Side-chain swaps in a nanobody against a Flavobacterium lipocalin-like protein

Target, a lipocalin-like domain-containing protein from Flavobacterium: MKKVLGLSLALAFFASCSDDDGPVDMGKLTRKWYQVSTEANGETEPYDENEVCGKDYIEFISGGTFKSVDVYDCDGTMPLMDTSTDTYTTSGHTITVGSGSNTGSVTVEKLNSNELKISYQDDWDGDGDEEKVIETYTSTP

Starting binder, a 113-residue nanobody: EVQLVESGGGVVQPGGSLRLSCVASRIIVSLNNMAWYRQTPGNQRDWLATISFLGARGYADSVKGRFTVSRDNAKNTVYLQMNSLRPEDTALYYCRDTTDDYWGQGTLVTVSS

Modelled complex:
Amino acid sequence: MKKVLGLSLALAFFASCSDDDGPVDMGKLTRKWYQVSTEANGETEPYDENEVCGKDYIEFISGGTFKSVDVYDCDGTMPLMDTSTDTYTTSGHTITVGSGSNTGSVTVEKLNSNELKISYQDDWDGDGDEEKVIETYTSTP
Amino acid sequence: EVQLVESGGGVVQPGGSLRLSCVASRIIVSLNNMAWYRQTPGNQRDWLATISFLGARGYADSVKGRFTVSRDNAKNTVYLQMNSLRPEDTALYYCRDTTDDYWGQGTLVTVSS
């Protein structure tokens, strides 16, 4: 079954080129991902909380380990890090972190060897309305 | 029942620093989106910062570069590091689980010379 986005999909092969529903290669998930931006309510906020000595990242490890690294300070050029781990699973384009009754899930919107976009619904900026939040990551530090 | 307990507030001089903590029970901070707000008398609560469960962070313009949200998942705790504090930062500071819409009780920060 062929999914067609919009009535004139056959006429729009190059503009957006399936970026929103484009290729999601879940086999590319297992690497380090560095935060690029968060988008909500049509506003994009670039990630600017990295220390000069190293960047925050998340990592999906083959075998089902999810790792989150927060570089919170520098000792000279040495990054001081908080690291946490949990388990993750995938089903289709959904990543679920945690186990049992305590899990969080996100939808993968784009995934290749360089870029990961995930989405969820949340009242992220506190205005009382839930909105689609899109987090963008790069595999390039 | 879910509880979010803020602490670390106090009185500090302008230019000073404070670190607020929010200890959660009955939810897991690493699996929820967590946020900080503040409120001055007679005003609505203002959003300050959010940390998503995957670690994305966002800040209101008024605090960018001065405040940092972080978490320690082993302690089930969210932090707000506040640097270069100004008198206008005087407020009651709240932690919120924005995924499930739970609020803490608040901790008072007073910045005065």
């Amino acid at each position: 079954m062929k999914k067609v986005l919009g009535l004139s999909l056959a006429l729009a092969f190059f503009a957006s080129c399936s970026d929103d529903d484009g290729p999601v290669d879940m086999g590319k998930l297992t690497r380090k991902w560095y935060q690029v931006s968060t988008e909500a309510n049509g506003e994009t906020e670039p990630y600017d909380e990295n220390e000069v000595c190293g960047k925050d990242y998340i990592e999906f490890i083959s075998g089902g380990t999810f790792k989150s690294v927060d570089v919170y300070d520098c000792d000279g050029t040495m990054p001081l890090m908080d690291t946490s781990t949990d388990t993750y699973t995938t089903s289709g384009h959904t990543i679920t972190v945690g186990s049992g009754s305590n899990t969080g899930s996100v939808t993968v919107e784009k995934l290749n060897s360089n870029e990961l976009k995930i989405s969820y619904q949340d009242d992220w900026d506190g205005d009382g309305d839930e909105e689609k939040v899109i987090e963008t990551y790069t595999s390039t530090p | 029942e879910v509880q979010l307990v803020e602490s670390g507030g106090g009185v500090v001089q302008p230019g000073g620093s404070l670190r607020l903590s929010c200890v959660a029970s009955r939810i897991i901070v690493s699996l929820n989106n967590m946020a900080w707000y503040r409120q001055t008398p007679g005003n609505q609560r203002d959003w300050l910062a959010t940390i998503s469960f995957l670690g994305a962070r966002g800040y209101a313009d008024s605090v960018k570069g001065r405040f940092t949200v972080s978490r320690d998942n082993a302690k089930n705790t969210v932090y707000l590091q506040m640097n270069s504090l100004r008198p206008e930062d005087t407020a009651l500071y709240y932690c919120r689980d924005t995924t499930d819409d739970y609020w803490g009780q608040g901790t008072l920060v007073t910045v005065s010379s």

The site combines a hydrophobic strand surface (target F66, V97, V106 and I118), an acidic loop around target W124, and a loop carrying target N102. Numbering is sequential along each chain and follows no antibody scheme. All structures and outcomes here are computed predictions, untested by experiment. Each variant is built on and compared with the baseline, the best design up to that point.

A56N replaces a binder CDR2 alanine that rests against target E135. The A56N variant is predicted to bind less strongly. No reliable bound arrangement emerges, so contacts cannot explain the loss.

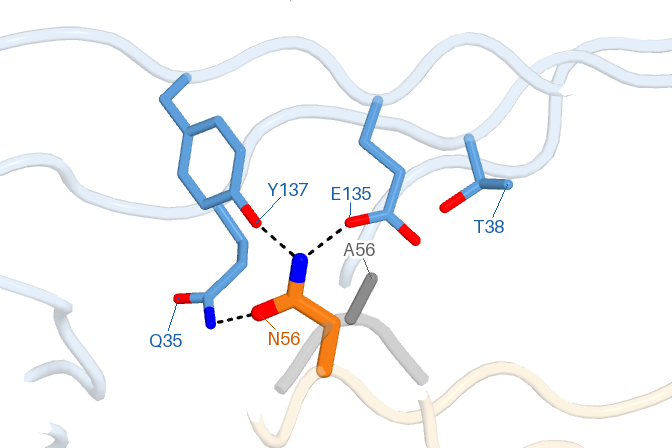
Binder swap A56N, with the old side chain in gray, the new one in orange, and target Q35, T38, E135 and Y137 in blue. Each close-up shows one of several predicted models, with close polar atoms joined by dashes; the description keeps to bonds found in a majority of the models.

I28E+L54A changes binder I28, which touches target N102, and L54, which lies against target F66, V106 and I118. This variant is predicted to bind less tightly than the baseline. Its placement is uncertain. Shortening residue 54 may leave hydrophobic surface uncovered, although either swap could be responsible.

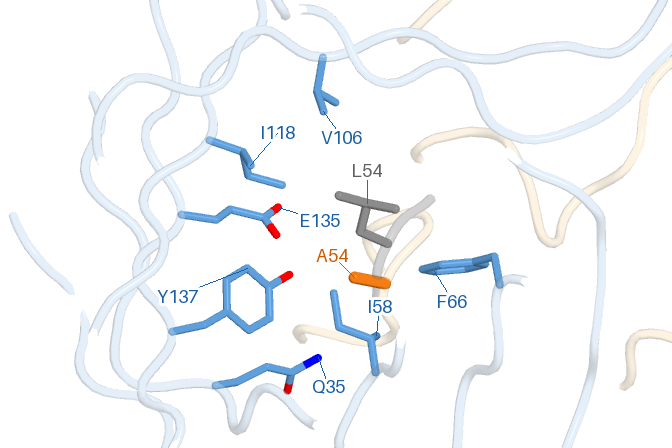
Binder swap L54A, with target F66, V106 and I118.

N33L+L54F+G58H alters that same leucine, along with binder N33, which hydrogen-bonds to target D122, and G58, which grazes target W124. These swaps are predicted to make the nanobody bind far better, and it becomes the baseline. Binder L33 meets target Y120 and D122. F54 nestles among target I58, F66, V97, I118 and Y137, with its backbone bonded to Q35. Binder H58 hydrogen-bonds to target E45 and lies against W124 and D125. Fuller coverage of nonpolar surface plausibly helps, but this variant alone cannot apportion the gain.

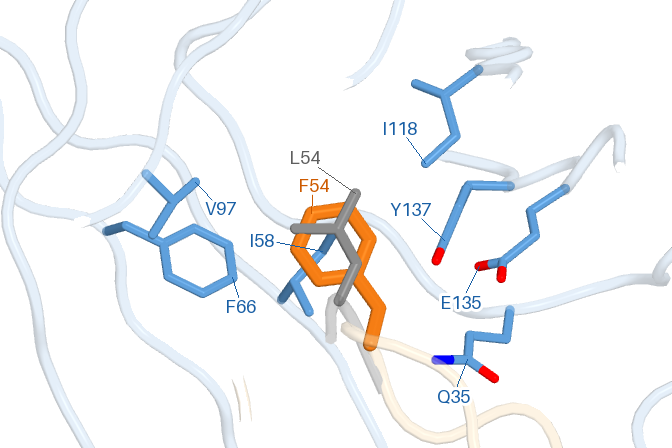
Binder swap L54F, with target Q35, I58, F66, V97, I118 and Y137.

R26P+L33V+A56D changes binder R26, which brushes target N102; L33, against target Y120 and D122; and A56, now against target W124. As modelled, the combination leaves the nanobody binding less tightly. P26 and V33 keep their predecessors' partners. D56 hydrogen-bonds to target Y137 and touches Q35, Y47 and E135. Repulsion between its carboxylate and target E135 may outweigh those additions, though the other swaps could contribute.

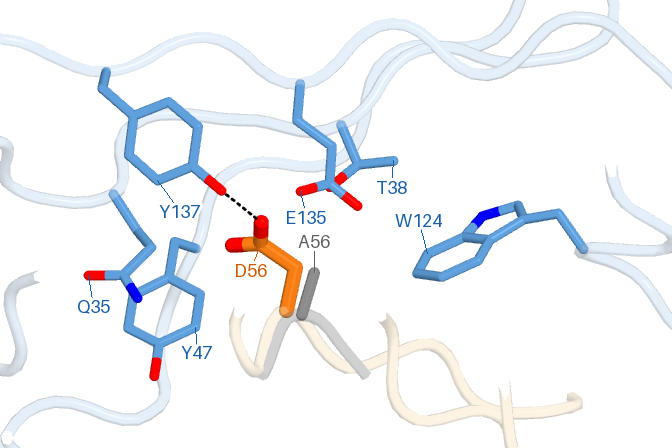
Binder swap A56D, with target Q35, Y47, W124, E135 and Y137.

F54L restores leucine where the binder's ring touches target I58, F66, V97, I118 and Y137. With F54L, the binder is expected to bind less tightly. Leucine keeps target F66, I118 and Y137 but loses I58, V97 and the backbone bond to Q35. This single reversal shows that F54 matters, presumably because its larger ring fills the hydrophobic pocket more completely.

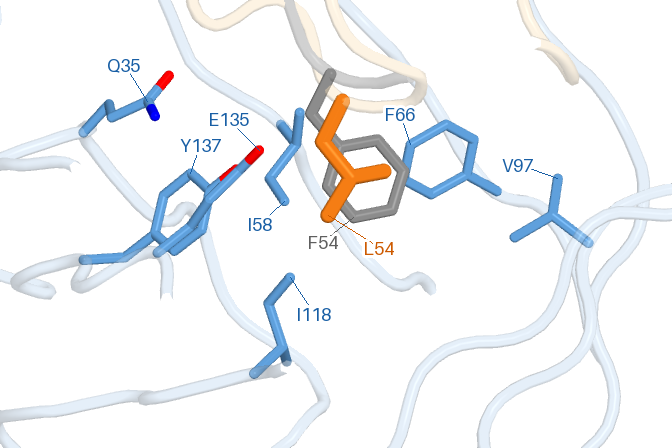
Binder swap F54L, with target I58, F66, V97, I118 and Y137.

L31E+A56L replaces binder L31, in CDR1 against target V97, N102 and T103, and A56, against target W124. The sequence containing both is modelled as binding far more loosely. It settles into no dependable position, leaving the cause unresolved and neither swap singled out.

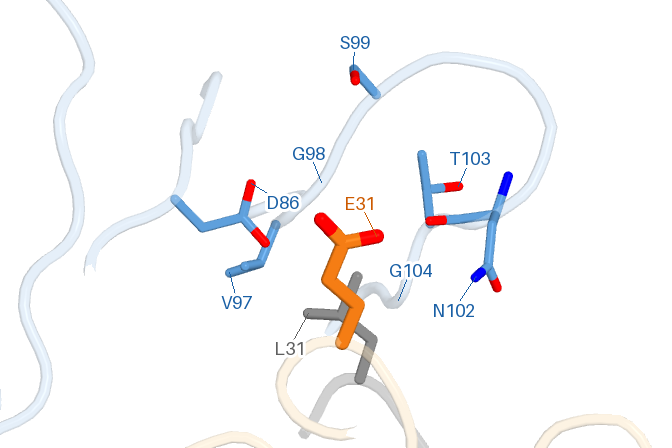
Binder swap L31E, with target D86, V97, N102 and T103.

I28S+F53V shrinks binder I28, beside target N102, and F53, which lies on target V106 and Y120. The I28S+F53V variant is computed to bind less strongly. S28 gains a hydrogen bond to target N102, while V53 makes no lasting contact. Valine may be too short to reach the strands, a loss the new bond would not necessarily repay.

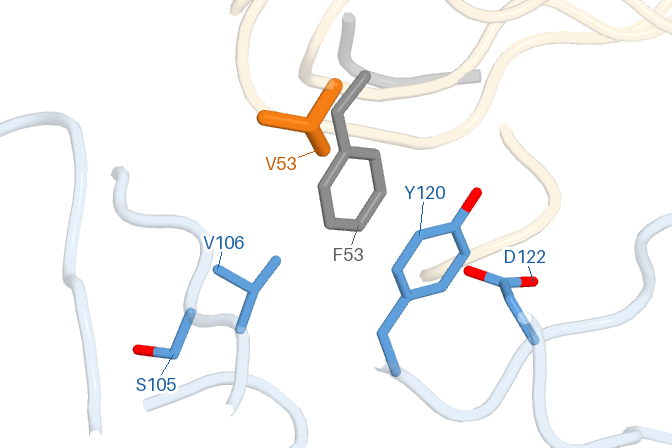
Binder swap F53V, with target V106 and Y120.

L31R+A56Y again changes binder L31, against target V97, N102 and T103, and A56, against target W124. This variant is predicted to bind more tightly than the baseline, and both swaps are carried forward. R31 forms a salt bridge with target D86, touches G98 and T103, and bonds to the backbone of N102. Y56 lies among target Q35, S37, T38, Y47, E135 and Y137, hydrogen-bonding to the backbone of V36, S37 and T136. Both look well matched: arginine answers an acidic neighbor, and tyrosine offers a broad ring with an uncharged polar tip. Their separate shares are unknown.

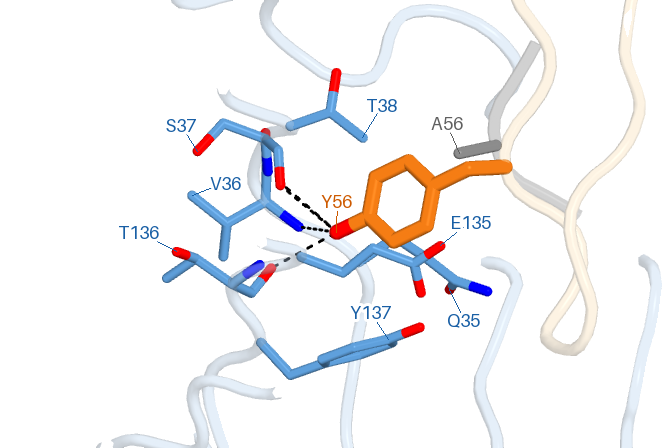
Binder swap A56Y, with target Q35, V36, S37, T38, E135, T136 and Y137.

F53D+F54Y+D101Y alters binder F53, on target V106 and Y120; F54, whose pocket now also includes target F60 and V106; and D101, a CDR3 residue with no stable partner. The prediction is that these swaps make the nanobody bind far worse. No trustworthy complex results. Burying a carboxylate or hydroxyl against nonpolar side chains is generally costly, which could account for the loss.

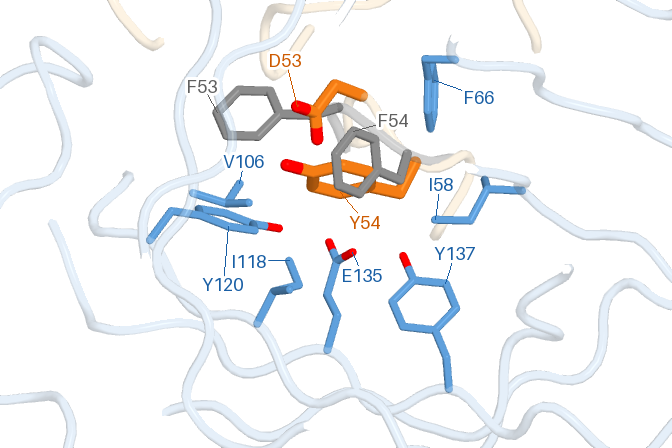
Binder swaps F54Y and F53D, laid onto the earlier design's pose, with target I58, F66, V106, I118 and Y120.

R26L+G55Y+Y59W changes three binder residues that only skim target N102, Y47 and E49, respectively. This set is expected to leave the nanobody binding much less tightly. Y55 reaches target F66, S68 and S84, and W59 rests on target E49, but the binder shifts. Its R31 loses the salt bridge to target D86 and the bond to N102. Added bulk, perhaps at the former glycine, seems to win new contacts at the expense of established ones.

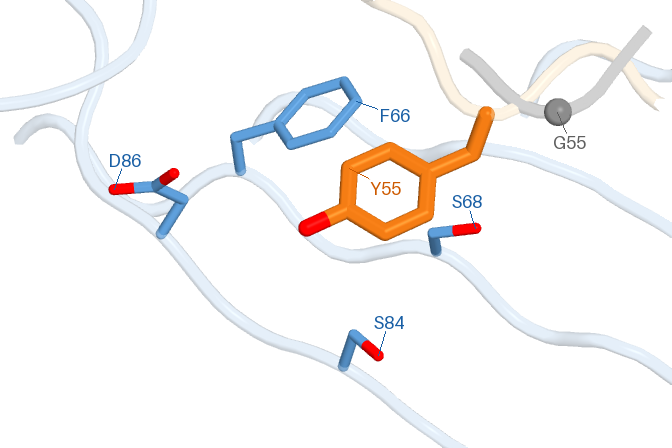
Binder swap G55Y, with target F66, S68, S84 and D86.

L33F enlarges the binder leucine lying against target Y120 and D122. With L33F, the binder is expected to bind far less tightly. The ring retains only target Y120. Nearby, binder T50 loses its bond to the backbone of target W124, and binder Y37 parts from target G126. The ring probably disturbs how this loop seats against the nanobody.

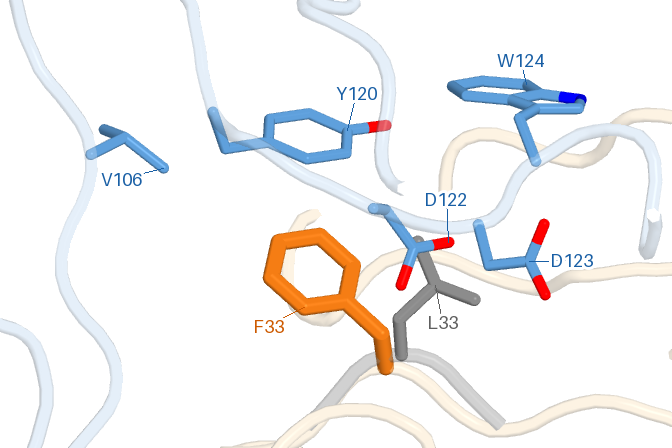
Binder swap L33F, with target Y120, D122 and W124.

I27S+L33H changes binder I27, in glancing contact with target N102, and the same leucine beside target Y120 and D122. The sequence containing this pair is computed to bind much more loosely. The S27 backbone bonds to target N102, and H33 keeps both of leucine's partners. However, the bonds from binder T50 to target W124 and from binder F54 to target Q35 disappear. The resemblance to L33F suggests that rings fit poorly here, although histidine is not tested alone.

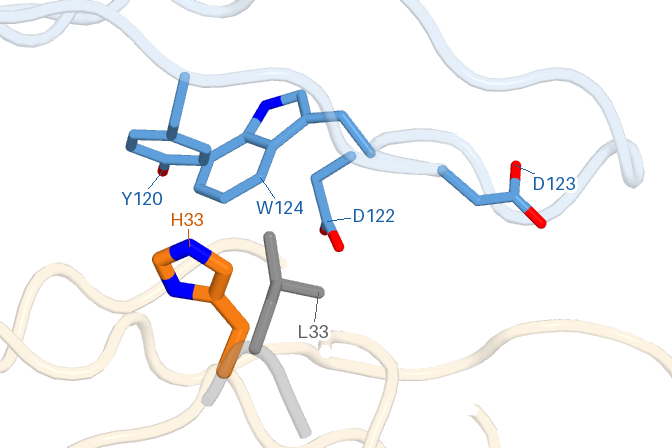
Binder swap L33H, with target Y120, D122, D123 and W124.

Y56R replaces the binder tyrosine that bridges the target strands bearing S37 and T136. The Y56R variant is modelled as binding far less strongly. Arginine hydrogen-bonds to target T38 and the E45 backbone and touches Y47, W124 and E135, but the backbone bonds to target V36, S37 and T136 are gone. Despite the acidic neighbors, a positive charge apparently cannot substitute for tyrosine's shape and bonding geometry.

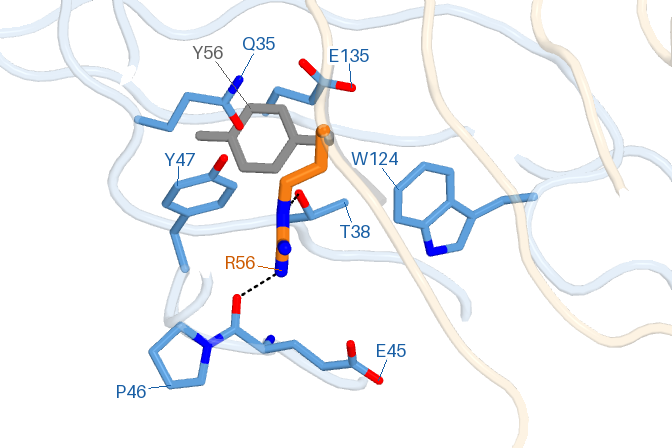
Binder swap Y56R, with target T38, E45, Y47, W124 and E135.

L33N returns the binder leucine against target Y120 and D122 to the starting asparagine. This variant is predicted to bind less tightly than the baseline. N33 regains its hydrogen bond to target D122 but loses Y120, while binder T50 loses its bond to target W124 and binder Y37 leaves target G126. Leucine thus contributes in its own right, likely because its nonpolar shape supports the loop better than this polar contact does.

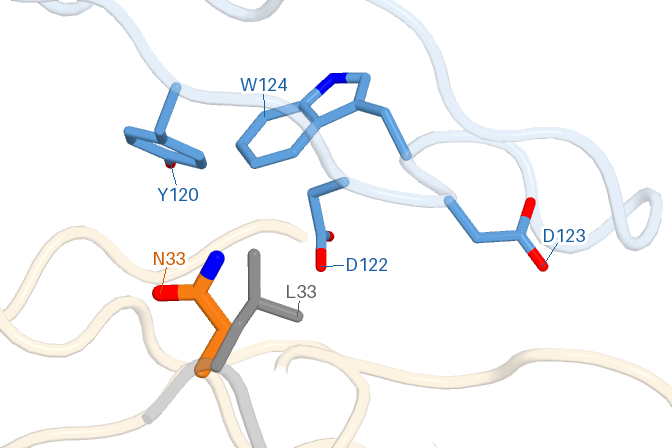
Binder swap L33N, with target Y120, D122, D123 and W124.

F53M exchanges the binder ring on target V106 and Y120 for a flexible, sulfur-containing chain. F53M is predicted to make the nanobody bind better, and the swap joins the baseline. M53 lies against target V97 and G104 instead. Methionine may combine sufficient reach with an easier fit, though the change of partners does not itself explain the gain.

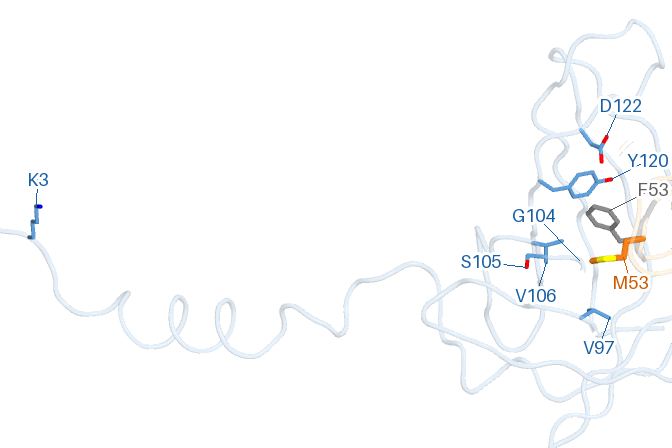
Binder swap F53M, with target V97, G104, V106 and Y120.

R31W replaces the binder arginine that pairs with target D86, bonds to the N102 backbone, and touches G98 and T103. The sequence containing R31W is expected to bind more loosely. Tryptophan adds target F66 and V97 and hydrogen-bonds to D86, but gives up the salt bridge and the bond to N102. Charge pairing appears more valuable here than extra nonpolar contact.

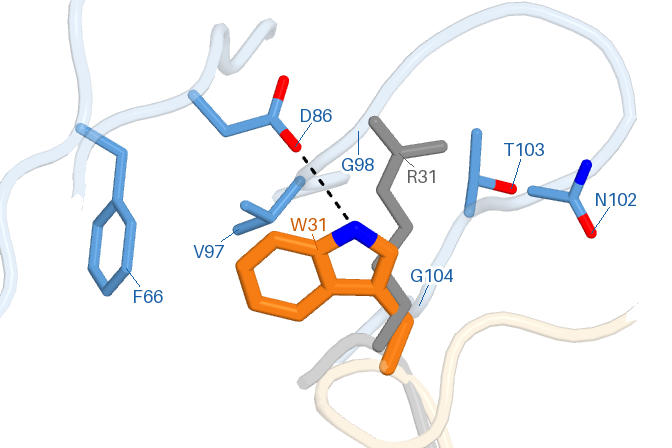
Binder swap R31W, with target F66, D86, V97, G98, N102 and T103.

The best design overall carries L31R+N33L+F53M+L54F+A56Y+G58H. It is predicted to bind far better than the starting nanobody, with a confidently modelled interface.

Final binder: EVQLVESGGGVVQPGGSLRLSCVASRIIVSRNLMAWYRQTPGNQRDWLATISMFGYRHYADSVKGRFTVSRDNAKNTVYLQMNSLRPEDTALYYCRDTTDDYWGQGTLVTVSS

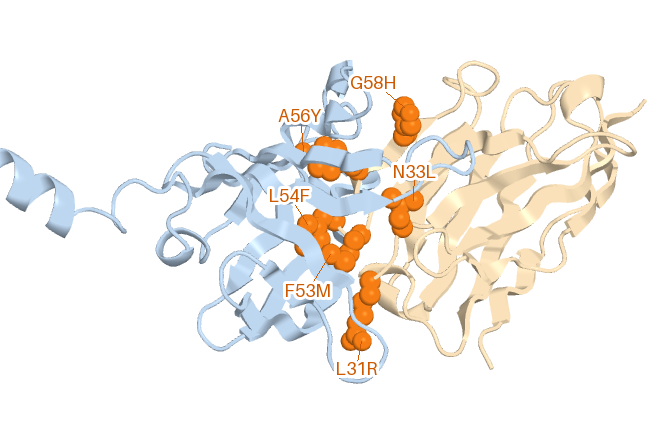
The whole final complex, with the target in pale blue, the binder in pale orange, and side chains that differ from the start as orange spheres.

The predictions favor an interface centered on CDR2. Binder position 54 prefers phenylalanine to leucine in the pocket around target F66 and I118, and position 53 does best with flexible, nonpolar methionine. Position 56 favors tyrosine, which can both cover the target's strands and bond to their backbone. In CDR1, the favored residues are arginine at 31, facing target D86, and leucine at 33, against target Y120, D122 and W124. Binder H58 adds a bond to target E45, although its benefit is never isolated. Unchanged binder residues supply further contacts, including T50 with target W124, R57 with target E49 and D70, and R96 with target D123.

Single swaps argue against phenylalanine or asparagine at binder position 33, arginine at 56 and tryptophan at 31; asparagine at 56 fares worse even than alanine. Combined swaps caution, less directly, against small or polar residues at 53 and 54, bulk at 55, and acidic residues at 31 or 56. Overall, the predictions favor filling the hydrophobic surface while preserving the salt bridge to target D86 and the hydrogen bonds to the target's backbone.